User: What surface does the nanobody cover on this target, a lipoprotein SmpA/OmlA domain-containing protein from Ignavibacteria?

Target sequence: MKKKFLFITLTLAILTSSGCYTVNTLKDQLQNWMGRTETELIHSWGAPSRDYPDGKGGKILIYNEKDYDGSTRIIQMYINKESKIYYFQVRWE

Starting nanobody: EVQLVESGGGLVQTGDSLRLSCAASGSISSLSIMAWFRQAPGKQRELVARVKFGDRTDYADFAKVRFTISRDTAKQTVYLQMSSLRPEDTAVYYCAVYTGPRPYWGQGTQVTVSS

Here is the predicted structure of the unmutated complex.
């Protein structure tokens, strides 16, 4: 059982090595936005696909992007009540 | 909207040098990361080098000694100086810019190194 898990882990690491650098580079770029304002973000990235109020004066901006393979990359930028970016998440569907 | 134009590829011999260039049109933020990737036939696209915020650089292991990435921020252009080229460096080289919610990619420039 553990040997099969090890083989699966090694296979996944090999298959995602280039994807790992692509995702790592995206997350490094997103990290540079922490502490920047919503206005700066919108000016640079344009309008989000949608947004949600957080109920505390802040919001979550959603940017949906289609990758070539048809998957959707979802970037969530969290804005506090002072209009500053304080968190992000990246996921795929 | 960002468009990328790569240049400098070609057919060279083992031991030669090449300099690749990639110019971004459109506005990119000062927070952008510019990078070179390559893809050989039948292989996955792999990172070669990145120039990050503050002009910090990092390199794939195979590139650390022989390749140098640099950026001209005023021209929005990234360069890859490749030295001591080997047949194993034969690939399509792609420029990438991480400036928005998705990376932008060039069409690629072919580098072919004959023995």
């Amino acid at each position: 059982m553990k040997k099969k898990f090890l083989f699966i882990t090694l296979t996944l690491a090999i298959l995602t090595s280039s994807g790992c650098y692509t995702v790592n580079t995206l997350k490094d770029q997103l990290q540079n936005w922490m502490g920047r304002t919503e206005t700066e973000l919108i000016h640079s990235w344009g309008a989000p696909s949608r947004d949600y109020p957080d109920g505390k004066g802040g919001k979550i901006l959603i940017y949906n992007e289609k990758d070539y393979d048809g998957s959707t990359r979802i970037i969530q930028m969290y804005i506090n009540k002072e209009s500053k970016i304080y968190y992000f998440q990246v996921r795929w569907e | 909207e960002v468009q990328l134009v790569e240049s400098g590829g070609g057919l060279v011999q083992t031991g030669d040098s090449l300099r690749l260039s990639c110019a971004a049109s459109g506005s990119i933020s000062s927070l952008s990361i510019m990078a070179w990737f390559r893809q050989a036939p039948g292989k996955q696209r792999e990172l070669v080098a990145r120039v990050k915020f503050g002009d910090r650089t990092d390199y794939a292991d195979f590139a650390k000694v022989r390749f140098t990435i640099s950026r001209d921020t005023a021209k929005q252009t990234v360069y890859l100086q490749m030295s001591s080229l080997r047949p194993e460096d034969t690939a399509v080289y792609y420029c990438a810019v991480y400036t928005g919610p998705r990376p932008y990619w060039g069409q690629g420039t072919q580098v072919t190194v004959s023995s």

Model: It covers a largely helical face running from the target's Tyr21 to Trp33, plus a neighboring patch around Trp45, Tyr63 and Glu65. Numbering is sequential along each chain, with no antibody scheme. All structures and outcomes here are computed predictions, not measurements. Each step mutates the best design so far, called the template.

User: What happens with Y98M and P101M together, in CDR3?

Model: The pair ranks far lower. The binder's Tyr98 lies against the target's Thr22, Thr25, Leu26 and Gln29, and its Pro101 against Trp45, Tyr63 and Glu65. With flexible methionines replacing both rings, no reliable pose emerges. Either mutation could be responsible.

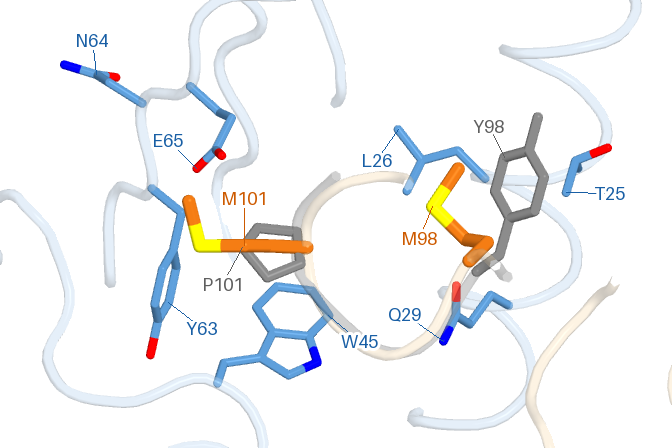
Y98M and P101M near the target's Leu26, Gln29 and Trp45, with old side chains gray, new ones orange and target residues blue. Here and below, any dashes link polar atoms that lie close in one sampled model; the discussion ignores those that don't recur across predictions.

User: And Y98F alone?

Model: It ranks higher and becomes the template. Phe98 keeps the same target neighbors, so this patch seems to suit a ring without a hydroxyl. Elsewhere, the binder's Lys52 gains a salt bridge to the target's Asp28, and its Pro101 a backbone hydrogen bond to Arg73.

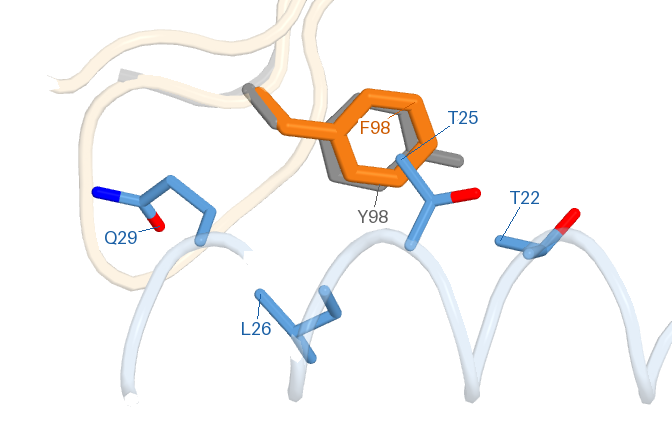
Y98F beside the target's Thr22, Thr25, Leu26 and Gln29.

User: What about R50D, in CDR2?

Model: The calculation strongly disfavors it. Arg50 hydrogen-bonds to the target's Thr25, which aspartate hardly reaches. The pose shifts, and the binder's Leu31 loses its backbone hydrogen bond to Asn32. A short acid may also be unwelcome near the target's Asp28.

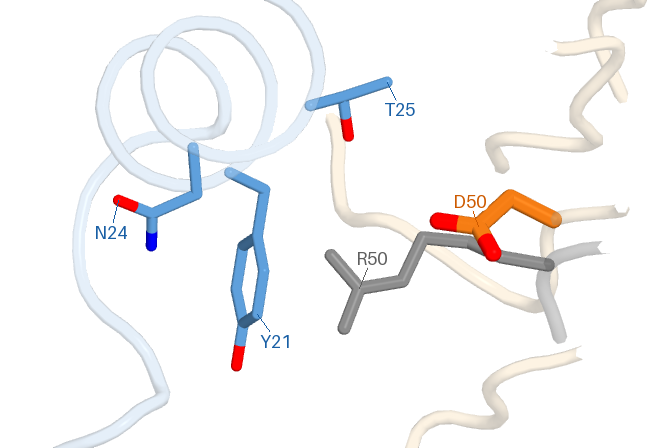
R50D near the target's Tyr21, Asn24 and Thr25.

User: How does R102I fare, in CDR3?

Model: The modelled interaction gets weaker. Isoleucine still rests against the target's Glu65 but cannot form arginine's salt bridge, so the charge probably matters.

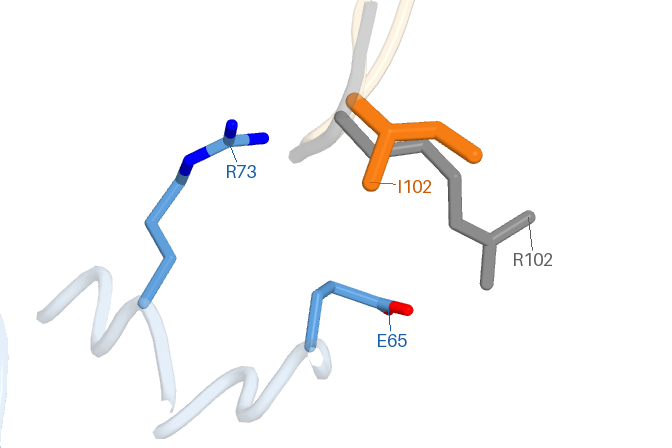
R102I near the target's Glu65 and Arg73.

User: What if F98Y is combined with T99V?

Model: That underperforms badly in silico, with no dependable pose. The template's Thr99 makes backbone hydrogen bonds to the target's Gln29 and Trp45. Since the starting design docks with Tyr98, suspicion falls on valine, though it is not tested alone.

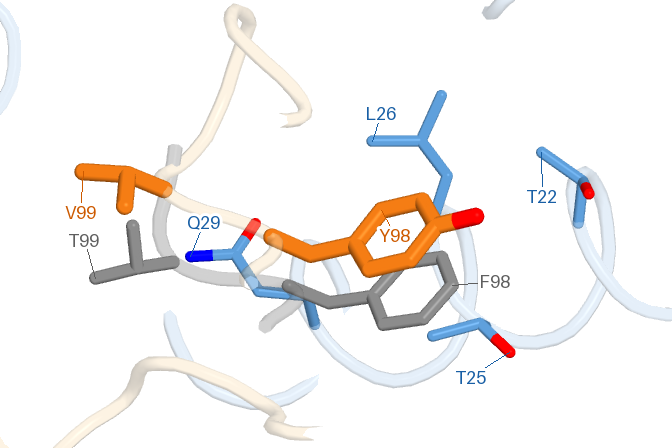
F98Y and T99V near the target's Thr25, Leu26 and Gln29.

User: What does R50T do?

Model: It ranks lower. Threonine loses arginine's hydrogen bond and packing with the target's Thr25 and finds no lasting replacement. As with aspartate, the side chain seems too short.

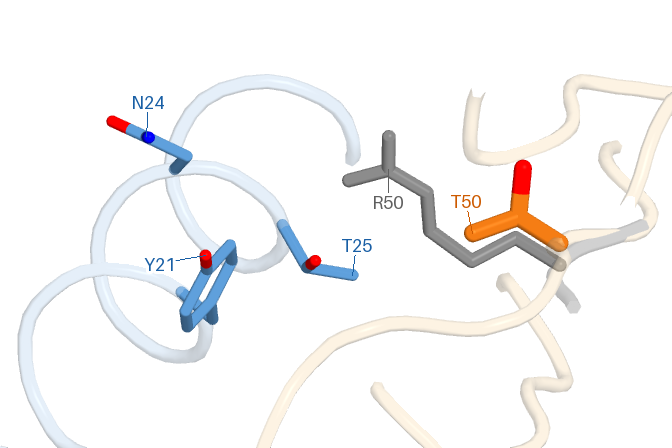
R50T near the target's Tyr21, Asn24 and Thr25.

User: And S32T, in CDR1?

Model: The ranking is essentially unchanged, and the template stays. Ser32 only grazes the target's Gln29, and threonine makes no consistent contact, so little seems at stake.

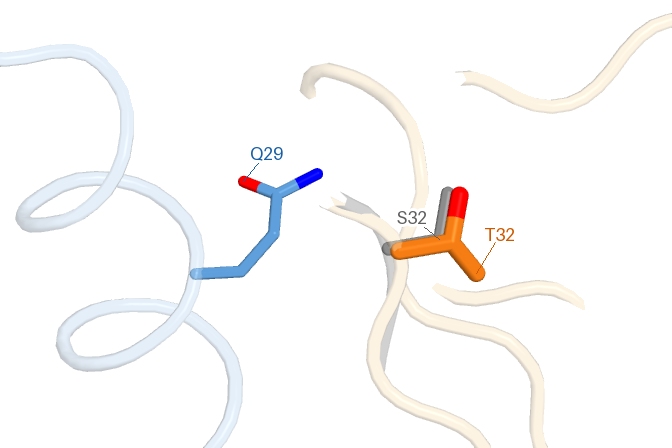
S32T near the target's Gln29.

User: What about its neighbor, I33T?

Model: It performs about the same in silico and is not kept. Ile33 rests on the target's Thr25, Asp28 and Gln29, while the smaller threonine keeps only Thr25. The binder's Lys52 bridge to Asp28 and Thr99 bond to Gln29 also disappear. The contacts don't explain why this costs so little.

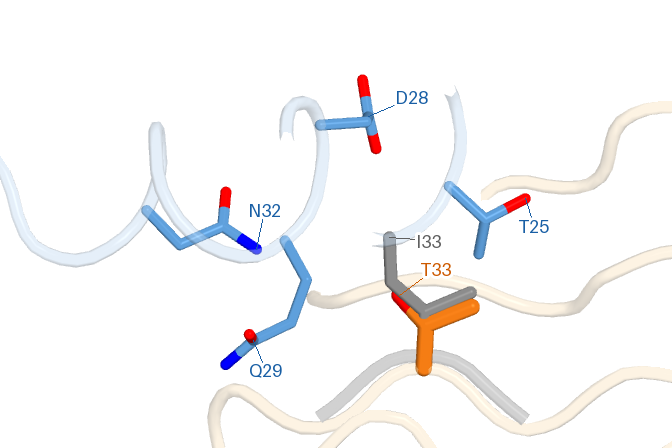
I33T beside the target's Thr25, Asp28 and Gln29.

User: How does S29R do, also in CDR1?

Model: By the model, it is much less likely to bind. Serine brushes the target's Trp33 and Ser44, whereas arginine packs against His43 and Ser44 and hydrogen-bonds to His43. The binder's Gly100 gains a backbone bond to Gln29, but its Arg50 stops packing on Thr25 and its Phe98 on Leu26. New contacts at the edge may come at the center's expense.

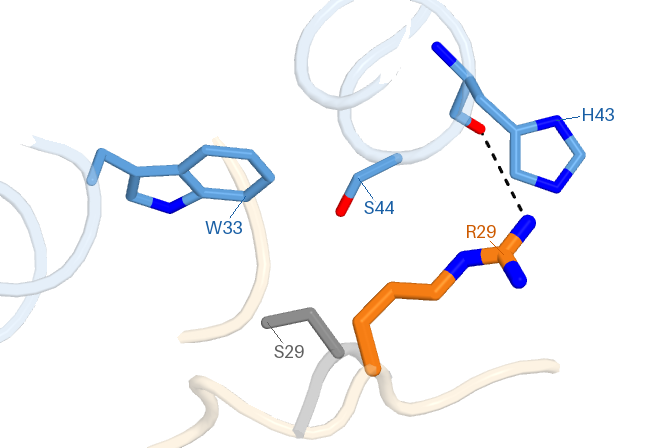
S29R near the target's Trp33, His43 and Ser44.

User: And L31D?

Model: It ranks far lower. Leu31 nestles against the target's Asn32, Trp33 and Arg36, with a backbone hydrogen bond to Asn32. Aspartate yields no trustworthy pose despite the nearby arginine, suggesting that this spot needs nonpolar bulk more than an opposite charge.

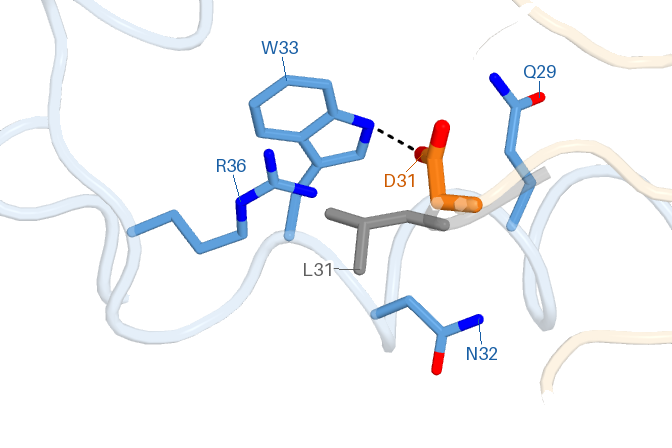
L31D near the target's Asn32, Trp33 and Arg36.

User: What comes of F53L, in CDR2?

Model: The calculation favors it, making it the new template. Leucine packs against the target's Asn32 as phenylalanine does, while the binder's Lys52 bridge to Asp28 and Thr99 bond to Gln29 drop out. The smaller side chain may fit more easily, but the contacts don't account for the gain.

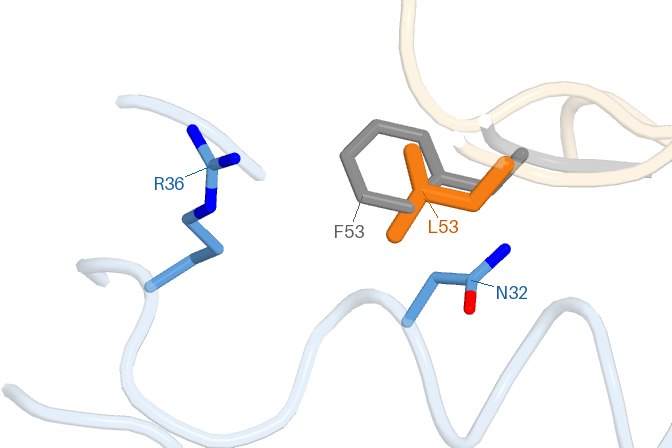
F53L near the target's Asn32 and Arg36.

User: What does I33T do on this template?

Model: Here it underperforms in silico. Threonine keeps the target's Gln29 but gives up Thr25 and Asp28, and the binder's Thr99 loses its backbone bond to Trp45. The cost of shrinking this side chain apparently depends on the rest of the binder.

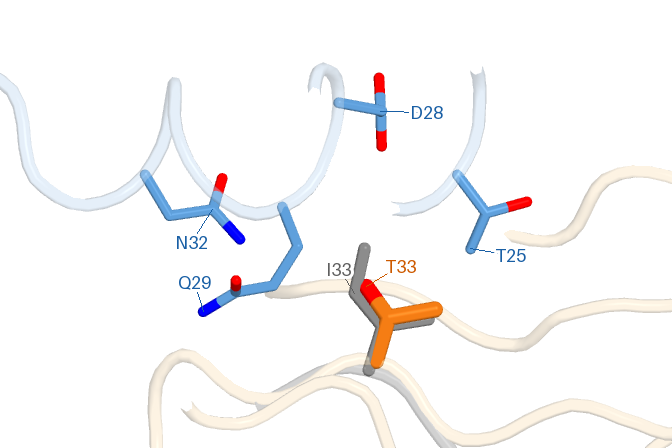
I33T near the target's Thr25, Asp28, Gln29 and Asn32.

User: And I33T together with P103I, in CDR3?

Model: The modelled interaction gets stronger, and both mutations enter the template. Thr33 again holds only the target's Gln29. Pro103 barely reaches Thr22 and Arg73, whereas isoleucine packs against Arg73. The binder's framework residues Phe37 and Glu46 settle onto Thr22 and Tyr21 respectively, and its Leu31 gains a backbone bond to Gln29. Since I33T alone ranks lower, the gain points to Ile103, at least alongside Thr33.

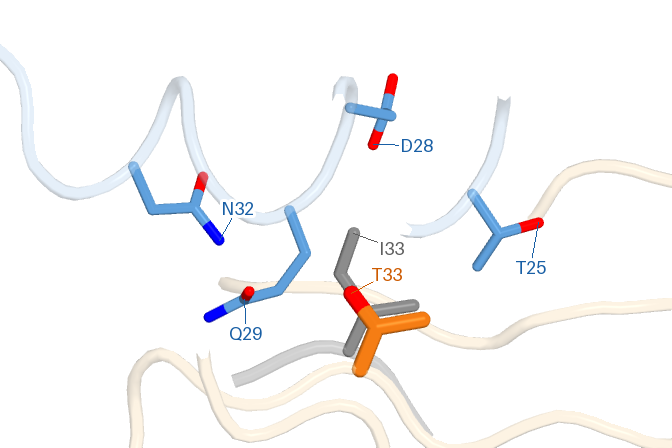
I33T beside the target's Thr25, Asp28 and Gln29.

User: What about P101G with R102K?

Model: The calculation heavily disfavors the pair and gives no reliable pose. In the template, Pro101 packs on the target's Trp45 and Glu65 and bonds through its backbone to Arg73, while Arg102 bridges to Glu65. Lysine keeps the charge and glycine may loosen the loop, but their effects cannot be separated here.

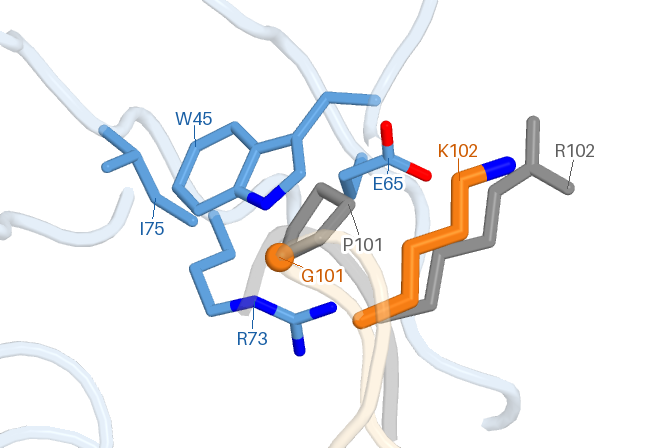
P101G and R102K overlaid on the template's pose, near the target's Trp45, Glu65 and Arg73.

User: And P101T by itself?

Model: It ranks far lower, again without a credible pose. Replacing the proline is thus enough to upset the prediction. Its ring probably both shapes CDR3 and supplies a nonpolar surface for the target's Trp45.

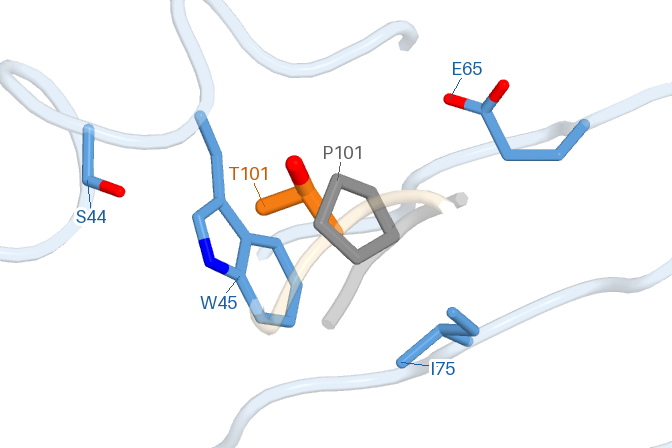
P101T overlaid on the template's pose, near the target's Trp45, Glu65 and Ile75.

User: How does K52L fare, in CDR2?

Model: The modelled interaction becomes much weaker. In the current template, Lys52 again forms its salt bridge to the target's Asp28, while leucine makes no lasting contact. The binder's Arg50 also loses its hydrogen bond to Asn24 and its packing on Asp28. The binder's Asp58 moves away from Asp28, but easing that repulsion apparently does not compensate.

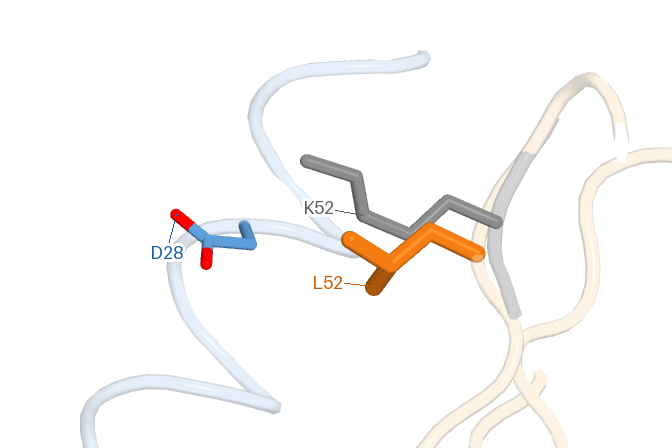
K52L near the target's Asp28.

User: What about G100R, in CDR3?

Model: This variant is far less likely to bind, by the model. Gly100 hydrogen-bonds through its backbone to the target's Gln29, and with arginine no convincing pose is found. There may be no room for a large side chain, or the loop may need glycine's backbone freedom.

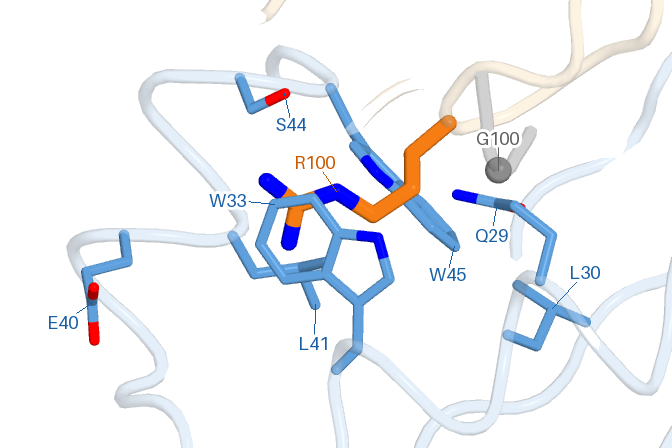
G100R overlaid on the template's pose, near the target's Gln29, Trp33 and Trp45.

User: And T99N?

Model: It outperforms the template in silico and replaces it. Thr99 by now only skims the target's Gln29, Trp33 and Trp45, and asparagine just brushes Gln29. The benefit looks indirect, perhaps through loop shape: the binder's Pro101 gains packing on Ile75, its Arg102 a hydrogen bond to the Trp45 backbone, and its Ile103 packing on Leu26. The binder's Leu31 does lose its backbone bond to Gln29.

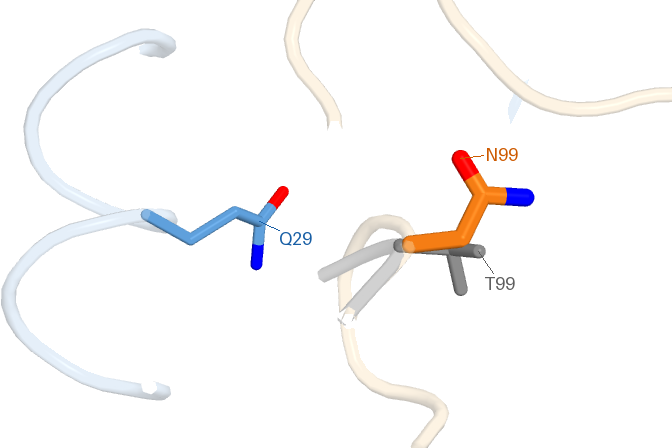
T99N near the target's Gln29.

User: What happens with K52N and F98Y together?

Model: They rank far lower. Asn52 trades the salt bridge to the target's Asp28 for a hydrogen bond to Asn32, while Tyr98 keeps phenylalanine's neighbors. The binder's Phe37 lets go of Tyr21 and Thr22, and its Glu46 of Tyr21. Earlier steps favor both lysine and phenylalanine, so either mutation may contribute.

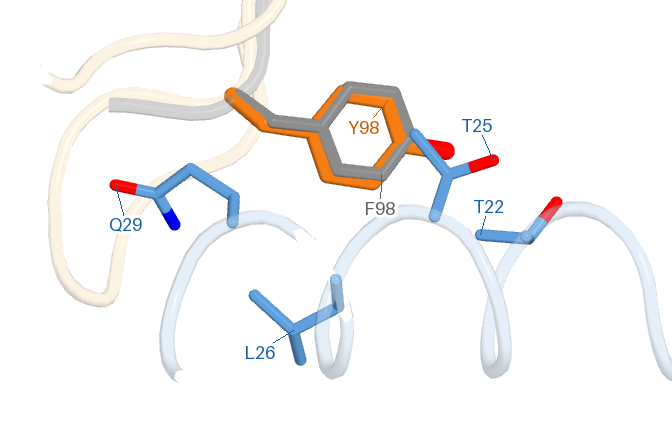
F98Y beside the target's Thr22, Thr25, Leu26 and Gln29.

User: Which design comes out best overall?

Model: The one carrying Y98F, F53L, I33T, P103I and T99N. It ranks far higher than the start, and its interface is predicted with confidence.

Final sequence: EVQLVESGGGLVQTGDSLRLSCAASGSISSLSTMAWFRQAPGKQRELVARVKLGDRTDYADFAKVRFTISRDTAKQTVYLQMSSLRPEDTAVYYCAVFNGPRIYWGQGTQVTVSS

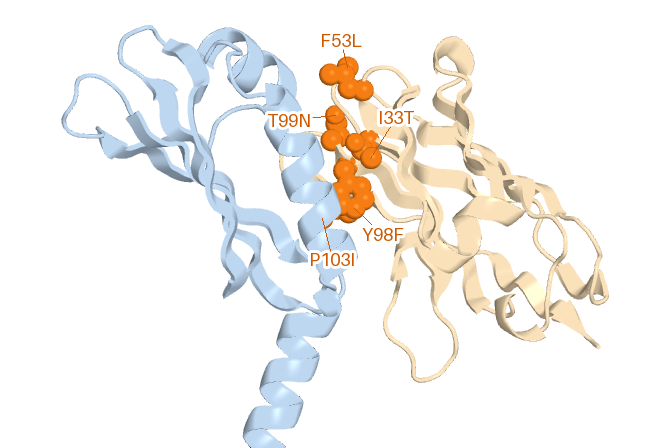
The whole final complex, with the target pale blue, the binder pale orange and side chains that differ from the start as orange spheres.

User: So what does this target want from a binder?

Model: Along the helical face, the predictions favor nonpolar packing: the binder's Phe98 over the target's Thr22, Thr25, Leu26 and Gln29, Leu31 against Asn32, Trp33 and Arg36, and Leu53 on Asn32. The binder's framework adds Phe37, Glu46 and Leu47 around the target's Tyr21.

They also favor long, positive side chains facing the target's acids, with the binder's Arg50 and Lys52 at Asp28 and its Arg102 at Glu65. In CDR3, they prefer Asn99 and Gly100, then Pro101 against the target's Trp45 and Ile103 against Leu26 and Arg73. The binder's position 32 tolerates serine or threonine, while the effect of threonine at 33 depends on context.

The calculation disfavors short side chains at the binder's position 50, loss of charge at 52 or 102, an acid at 31, arginine at 29 or 100, tyrosine in place of Phe98, and every replacement tried for Pro101.